Scientist: The target is protein EsaB from Chromobacterium: MSKAFDPAQTLRWLSRRLASPQWSQGGLALEGALGERPARARRFDDGPTLALRLEAGEDDARRVCLSLAATEEALDDAAYLAGGRLWLLRRYPPCLTETELELLLKQQLALAQLLERKPEGQAAARPLPGSYA

The starting binder is this nanobody, numbered sequentially along its chain: QVQLQESGGGLVQAGGSLRLSCAASGSISSNDQLGWYRQAPGKQRELVAVIVGTMILYADSVKGRFTISRDNAKNTVYLQMDSLRPEDTAVYYCNAILGSDITKEYWGQGTQVTVSS

This is the structural model for those sequences.
């Protein structure tokens, strides 16, 4: 489809893909989960933002920020700390086709997965979904 | 319902090369997330490489030695592994997120790669 979504349409598209979607701030904010991953979206005229919570906390902040800064594919993505957890924030263009939006979202998810990988020697995390059929 | 099948693993000397293949039973498009993970004995499964559209990400430990690629006409994703080291020894798994449901992951059964010194 070649038709572009504006920021409001983008958030509505996201809400259909989030578990337990909750709107706030008069429809300018959306929260929920992509699978098990907490997500927050905000509507702005110059492009919506989406934040994905990382399985990483305050003690991981230096590692995650350095890894993000070293990742050329991350464009202008940022990491921030909220509620003791790190979040990966991306601003999306204000006009996207559905195909472009799906691509950018999958790219943000892949980056989140890379950033939350812990150095060797840390306690084992749960296996990834689908690992033990 | 998509199935993923890895092949190409085996035993190789350090410094050698292997090429892993992962064939999907269904169509693969450029918007699909395709990747390779590995799990060594006693360690967590870790991301090795992922491709989605034109974006390719590698774990730091394999940058410059491994190359992920895809052939959508054959519904196959590849991992070219060069300059192999004993620490690359692991079971390698193909992973995919297909279509618009980004919460659904598909996994292959894994293929063993053993790098001897």
């Amino acid at each position: 489809m070649s038709k572009a979504f504006d920021p409001a349409q983008t958030l509505r598209w996201l809400s259909r893909r989030l578990a337990s979607p909750q709107w706030s701030q008069g429809g300018l904010a959306l929260e929920g989960a992509l699978g098990e991953r907490p997500a927050r979206a905000r509507r702005f005229d110059d492009g919506p933002t989406l934040a994905l919570r990382l399985e990483a906390g305050e003690d991981d902040a230096r590692r995650v920020c350095l890894s993000l800064a070293a990742t050329e594919e991350a464009l202008d993505d940022a990491a921030y700390l909220a509620g003791g957890r790190l979040w990966l924030l991306r601003r999306y263009p204000p006009c996207l086709t559905e195909t472009e939006l799906e691509l950018l979202l999958k790219q943000q998810l892949a980056l989140a997965q890379l950033l939350e990988r812990k150095p060797e020697g840390q306690a084992a995390a749960r296996p990834l979904p689908g690992s033990y059929a | 319902q998509v199935q993923l099948q890895e092949s190409g693993g085996g035993l190789v000397q350090a410094g050698g090369s292997l090429r892993l293949s992962c064939a999907a039973s269904g169509s693969i498009s450029s918007n699909d997330q395709l990747g390779w993970y590995r799990q060594a004995p006693g360690k967590q499964r870790e991301l090795v490489a992922v491709i989605v559209g034109t974006m390719i990400l590698y774990a730091d430990s394999v940058k410059g030695r491994f190359t992920i690629s895809r052939d959508n006409a054959k519904n196959t994703v590849y991992l070219q592994m060069d300059s192999l080291r004993p620490e690359d020894t692991a079971v390698y798994y193909c992973n995919a997120i297909l279509g618009s449901d980004i919460t659904k992951e598909y996994w292959g059964q894994g293929t063993q790669v053993t790098v001897s010194s």

Colleague: All structures and binding effects here are computed, and none is measured.

Scientist: The first step is N31→D in the binder's CDR1. N31 rests against target L103 and hydrogen bonds to the backbone of target T99, while its own backbone bonds to target K106. What happens?

Colleague: The variant ranks better and becomes the baseline, the design the next step builds on. D31 keeps only the backbone bond to K106. A negative charge near that lysine may help, but the contacts alone don't explain the gain.

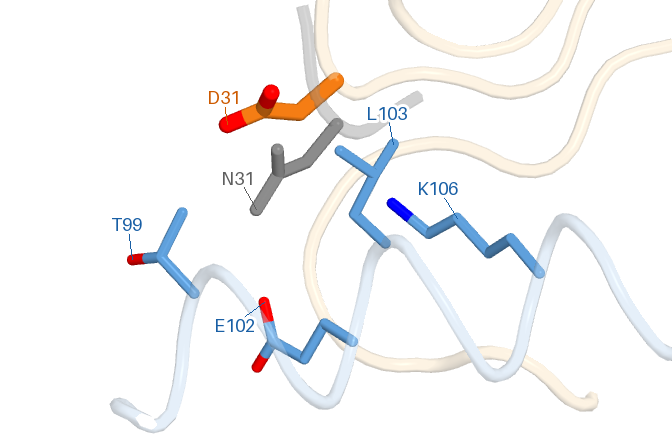
Binder N31→D is shown with target T99, E102, L103 and K106, with the old side chain gray, the new one orange and target residues blue. The close-ups each come from a single predicted structure, whose polar contacts are dashed; the text follows the consensus of the predictions, so the two can differ.

Scientist: What about S100→F in CDR3? The serine only grazes target R17 and E102.

Colleague: It ranks far worse, so S100 stays. The prediction finds no reliable placement for the binder. Possibly the loop, as it sits in this baseline, cannot accommodate a large ring.

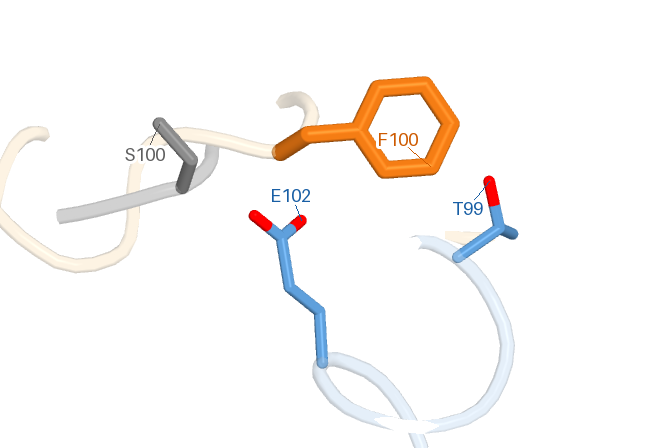
Binder S100→F is shown with target T99 and E102.

Scientist: Next come M55→F in CDR2 and G99→N in CDR3. M55 lies against target E73 and Q107, and the G99 backbone hydrogen bonds to target K106.

Colleague: The pair comes out far behind in the prediction and is dropped. Its bound arrangement is uncertain. Both substitutions trade flexibility for bulk, and either could be responsible.

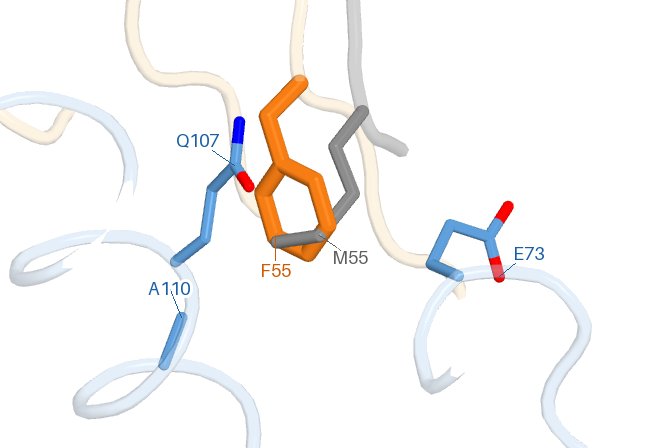
Binder M55→F is shown with target E73, Q107 and A110.

Scientist: How do Q33→L in CDR1 and T103→G in CDR3 fare together? Q33 touches target A110 and hydrogen bonds to Q113, while binder T103 sits against target L34 and G35.

Colleague: Predicted affinity is much higher, and both join the baseline. L33 gives up the hydrogen bond and nestles against K106, L109 and A110 on the target helix, while G103 only brushes L34 and G35. Binder D31 gains contact with target L103, and binder I102 with target W13 and E102. Leucine probably suits that largely nonpolar patch, which includes the lysine's carbon chain, and glycine may let CDR3 settle closer. Their contributions can't be separated.

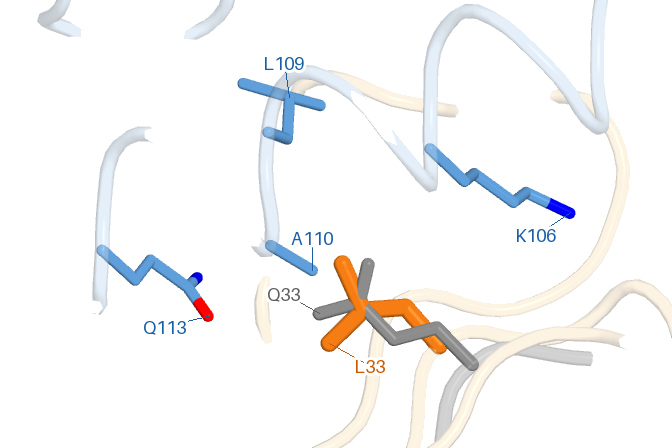
Binder Q33→L is shown with target K106, L109, A110 and Q113.

Scientist: With that leucine against target K106, L109 and A110, what does L33→F do?

Colleague: It is predicted to destabilize the complex greatly, so leucine remains. F33 touches target K106, A110 and Q113 but misses L109, and binder I102 loses target W13. Hydrophobicity alone seems insufficient, with the branched leucine fitting where a flat ring does not.

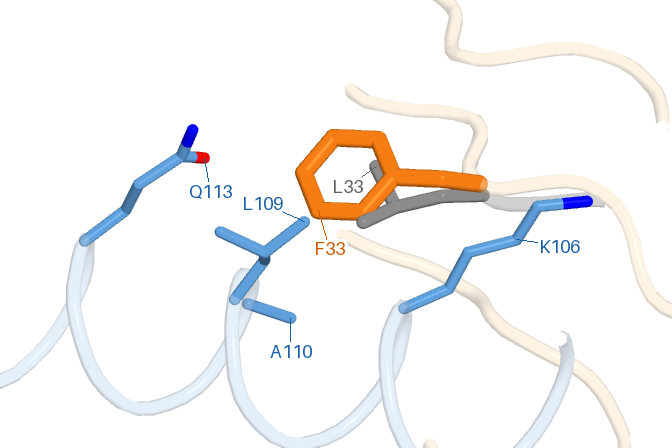
Binder L33→F is shown with target K106, L109, A110 and Q113.

Scientist: Now V52→I in CDR2 comes with S100→Y. V52 lies against target K106 and Q107, with a backbone hydrogen bond to Q107, and the S100 backbone now bonds to target R17.

Colleague: This ranks far worse, and neither is kept. No dependable bound structure emerges. Crowding is plausible, since both side chains grow, but the step can't say where.

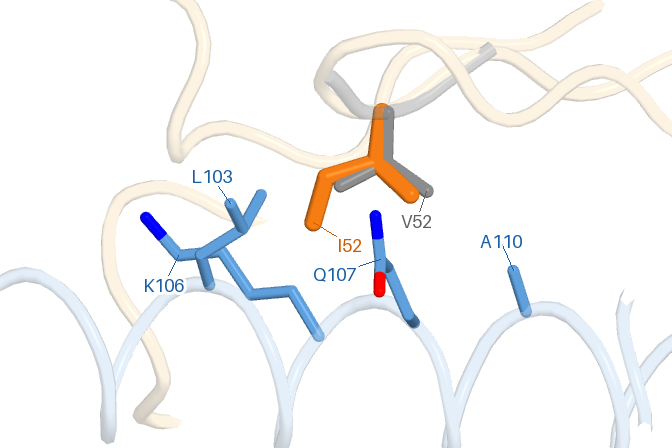
Binder V52→I is laid onto the earlier design's pose beside target L103, K106, Q107 and A110.

Scientist: And G99→Y alone, at the glycine whose backbone bonds to target K106?

Colleague: The prediction puts it far behind, and G99 stays. The binder's position is again unresolved. Together with the variant carrying asparagine here, this suggests that the loop needs glycine's small size or unusual backbone angles.

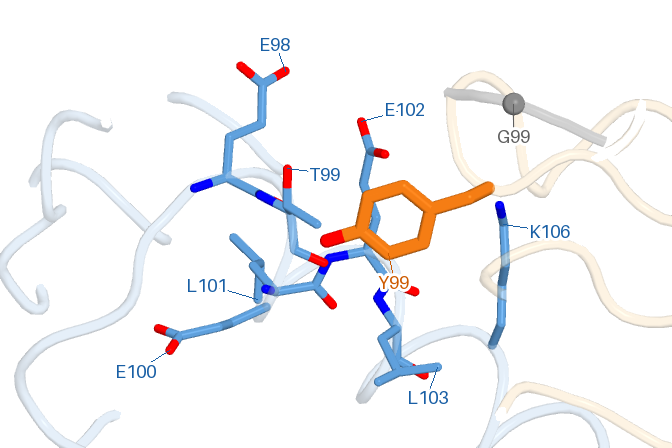
Binder G99→Y is laid onto the earlier design's pose beside target E98 through L103 and K106.

Scientist: The next step is A59→P in CDR2, where alanine just reaches target L114.

Colleague: That is predicted to stabilize the complex, and it carries forward. P59 presses against target L114 and R117, although binder I102 loses target W13. The ring likely adds nonpolar contact near the helix's end and may also stiffen the binder's backbone.

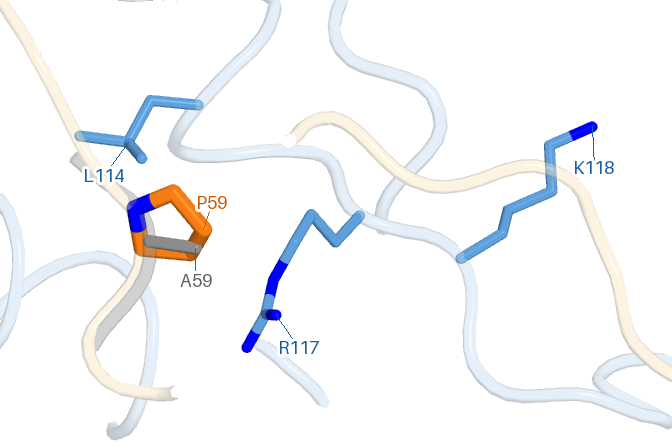
Binder A59→P is shown with target L114, R117 and K118.

Scientist: What about V52→I by itself? Valine still contacts target K106 and Q107, with its backbone bond to Q107.

Colleague: Predicted affinity is lower, so valine is retained. I52 adds target L103 but loses the backbone bond. Binder I102 regains target W13, yet binder D31 leaves L103, and salt bridges disappear between binder D32 and target K106 and between binder E46 and target R117. The extra carbon may shift the binder along the helix.

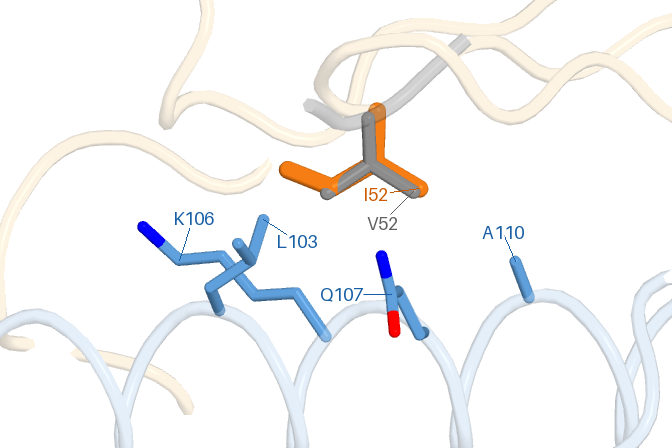
Binder V52→I is shown with target L103, K106, Q107 and A110.

Scientist: Then there is L33→Y with Y58→F in CDR2. L33 covers target K106, L109 and A110, and Y58 skims target L114.

Colleague: They rank worse and are set aside. Y33 hydrogen bonds to target Q113 but loses L109, while F58 still skims L114. Binder D31 loses its backbone bond to target K106, and binder L57 loses target L111. As with phenylalanine, a ring at 33 seems to fit poorly, though the substitution at 58 may contribute.

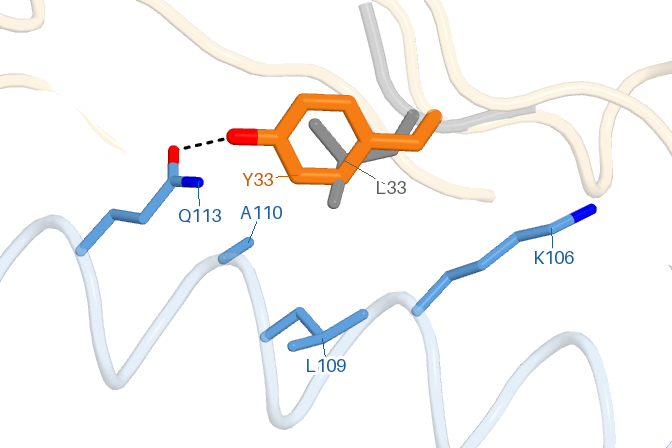
Binder L33→Y is shown with target K106, L109, A110 and Q113.

Scientist: How does D31→S compare? The aspartate touches target L103, and its backbone bonds to target K106.

Colleague: Predicted affinity is about the same, and the baseline keeps D31. Serine holds the backbone bond but loses L103, while binder R45 picks up target L128. Asparagine, aspartate and serine all make that bond, which may explain why this position tolerates change.

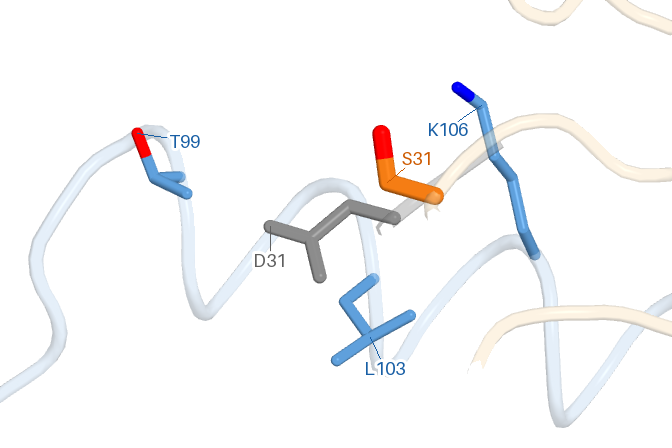
Binder D31→S is shown with target T99, L103 and K106.

Scientist: And Y58→L, where tyrosine makes only glancing contact with target L114?

Colleague: It comes out behind in the prediction, so Y58 stays. Leucine's contact is just as faint. Binder I102 regains target W13, and binder R38 comes near target R117, another positive charge. The direct contacts don't explain the loss; perhaps tyrosine supports the nanobody's own structure.

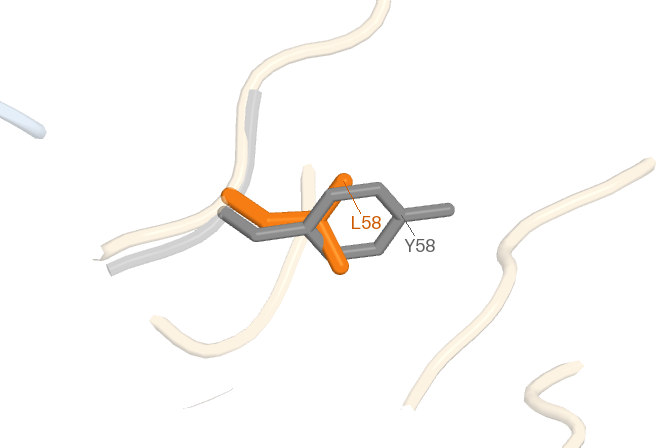
Binder Y58→L is shown, with no target residue near enough to draw.

Scientist: Next are D31→N and S100→F together. D31 has its contact with target L103 and backbone bond to K106, and S100 lightly brushes target R17 and E102.

Colleague: The combination ranks better and is the new baseline. N31 preserves those contacts. F100 lies against target W13, E98 and E102, with a backbone bond to R17, and binder I102 gains target W13 and R17. Meanwhile, binder V52 loses its bond to target Q107, and binder D32 nears the similarly charged target E102. Burying a ring beside tryptophan plausibly helps. Yet S100→F ranks far worse in the earlier baseline, so its effect apparently depends on residue 31, the substitutions adopted in between, or both.

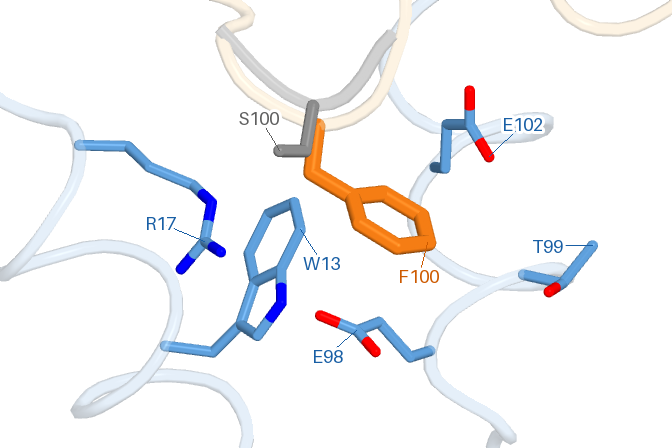
Binder S100→F is shown with target W13, R17, E98, T99 and E102.

Scientist: What of L57→Y with Y58→V in CDR2? L57 contacts target E73, A110, L111 and L114, and Y58 hardly reaches L114.

Colleague: They are predicted to destabilize the complex, and neither carries forward. Y57 keeps the helix contacts and exchanges target E73 for T71, while V58 remains peripheral. Leucine may suit that nonpolar patch better, but replacing Y58 alone also ranks worse, so the cause is open.

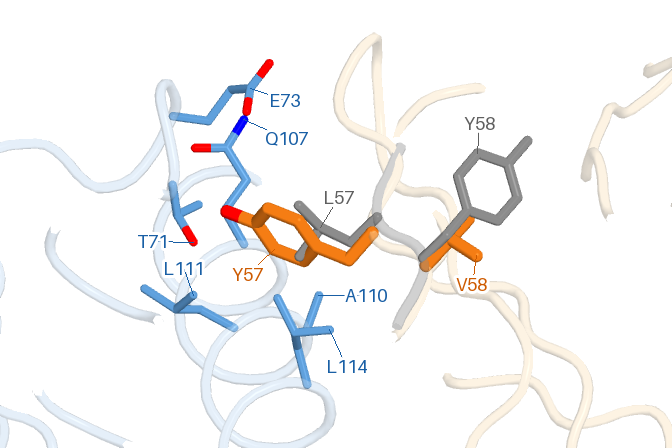
Binder L57→Y and Y58→V are shown with target T71, E73, Q107, A110, L111 and L114.

Scientist: Now take G103→L in the binder. The glycine's backbone currently hydrogen bonds to that of target G35.

Colleague: It ranks worse, leaving glycine in place. The leucine touches target L34, but the backbone bond is gone. Binder F100 and I102 both lose target W13, and binder L33 loses target L109. A side chain here probably holds CDR3 away from the target.

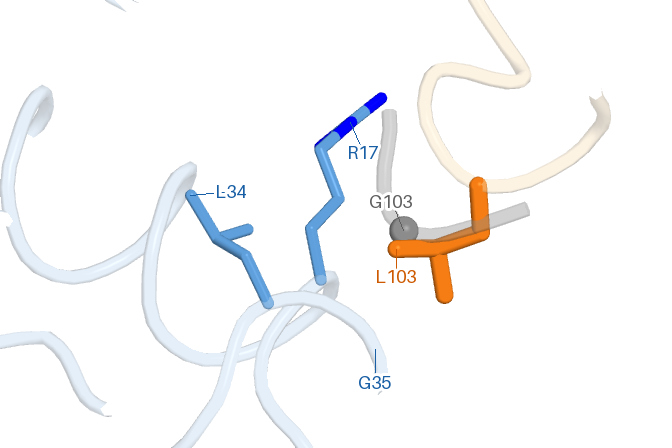
Binder G103→L is shown with target R17, L34 and G35.

Scientist: What follows from I102→Q in CDR3? The isoleucine sits among target W13, R17, L34 and L105.

Colleague: Predicted affinity is far lower, so I102 is kept. Glutamine merely grazes target L34 and K106, although binder D32 no longer sits near target E102. A polar amide is likely a poor match for this mostly hydrophobic pocket.

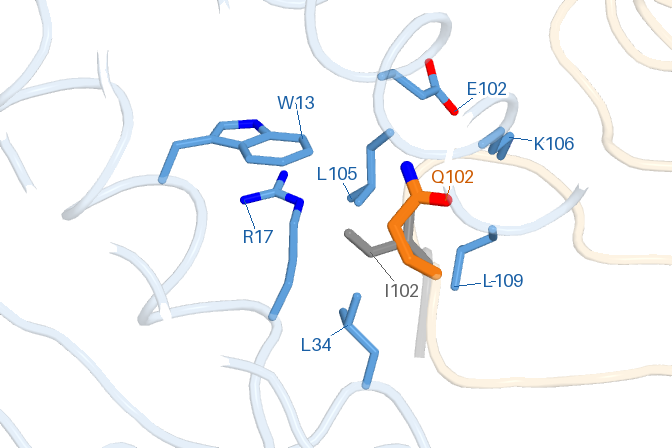
Binder I102→Q is shown with target W13, R17, L34, E102, L105, K106 and L109.

Scientist: And I97→E with F100→E, both in CDR3? I97 has faint contact with target K106 and L109. F100 lies against target W13, E98 and E102, with its backbone bonded to R17.

Colleague: That variant falls far behind in the prediction and is dropped. E97 only brushes target K106, L109 and Q113. Binder E100 forms a salt bridge with target R17 but sits near the acidic E98 and E102, and binder I102 loses target R17 and L34. Repulsion and lost packing probably outweigh the bridge, though E97 may share the blame.

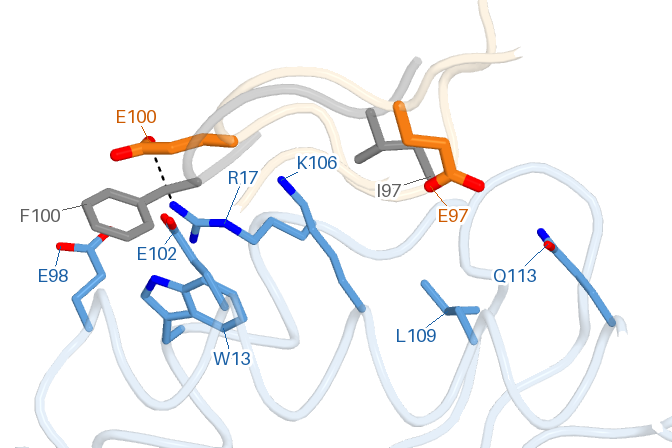
Binder I97→E and F100→E are shown with target W13, R17, E98, E102, K106, L109 and Q113.

Scientist: Which design ranks best overall?

Colleague: The one carrying Q33→L, A59→P, S100→F and T103→G, with position 31 back at asparagine. It ranks far better than the start, and its interface is predicted with confidence: QVQLQESGGGLVQAGGSLRLSCAASGSISSNDLLGWYRQAPGKQRELVAVIVGTMILYPDSVKGRFTISRDNAKNTVYLQMDSLRPEDTAVYYCNAILGFDIGKEYWGQGTQVTVSS

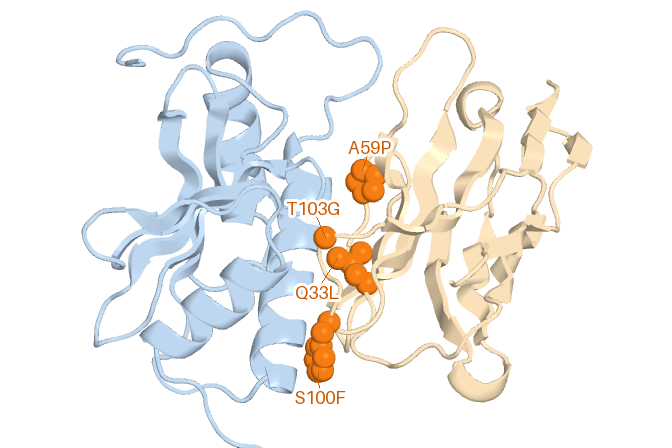
The whole final complex is shown with the target pale blue, the binder pale orange and side chains that differ from the start as orange spheres.

Scientist: So what does this target want from a binder?

Colleague: The predictions favor closely fitting aliphatic side chains along the target helix from K106 to L114, supplied by binder L33, L47, V50, V52, M55, L57 and P59. Polar contacts flank them: binder D32 and E46 form salt bridges with target K106 and R117 respectively, binder Y37 bonds to target Q113, and the backbones of binder residues 31 and 99 bond to K106.

In CDR3, they favor hydrophobic I102 among target W13, L34 and L105, and glycine at binder positions 99 and 103, where the backbone makes the contact. Phenylalanine at 100 can sit against target W13, but is favored only in a suitable sequence context.

They argue against aromatic rings at binder position 33, extra bulk at 52, 99 or 103, a polar residue at 102, replacing Y58, and probably an acid at 100 beside target E98 and E102. In these predictions, a new hydrogen bond or salt bridge is a poor trade when it costs snug nonpolar packing.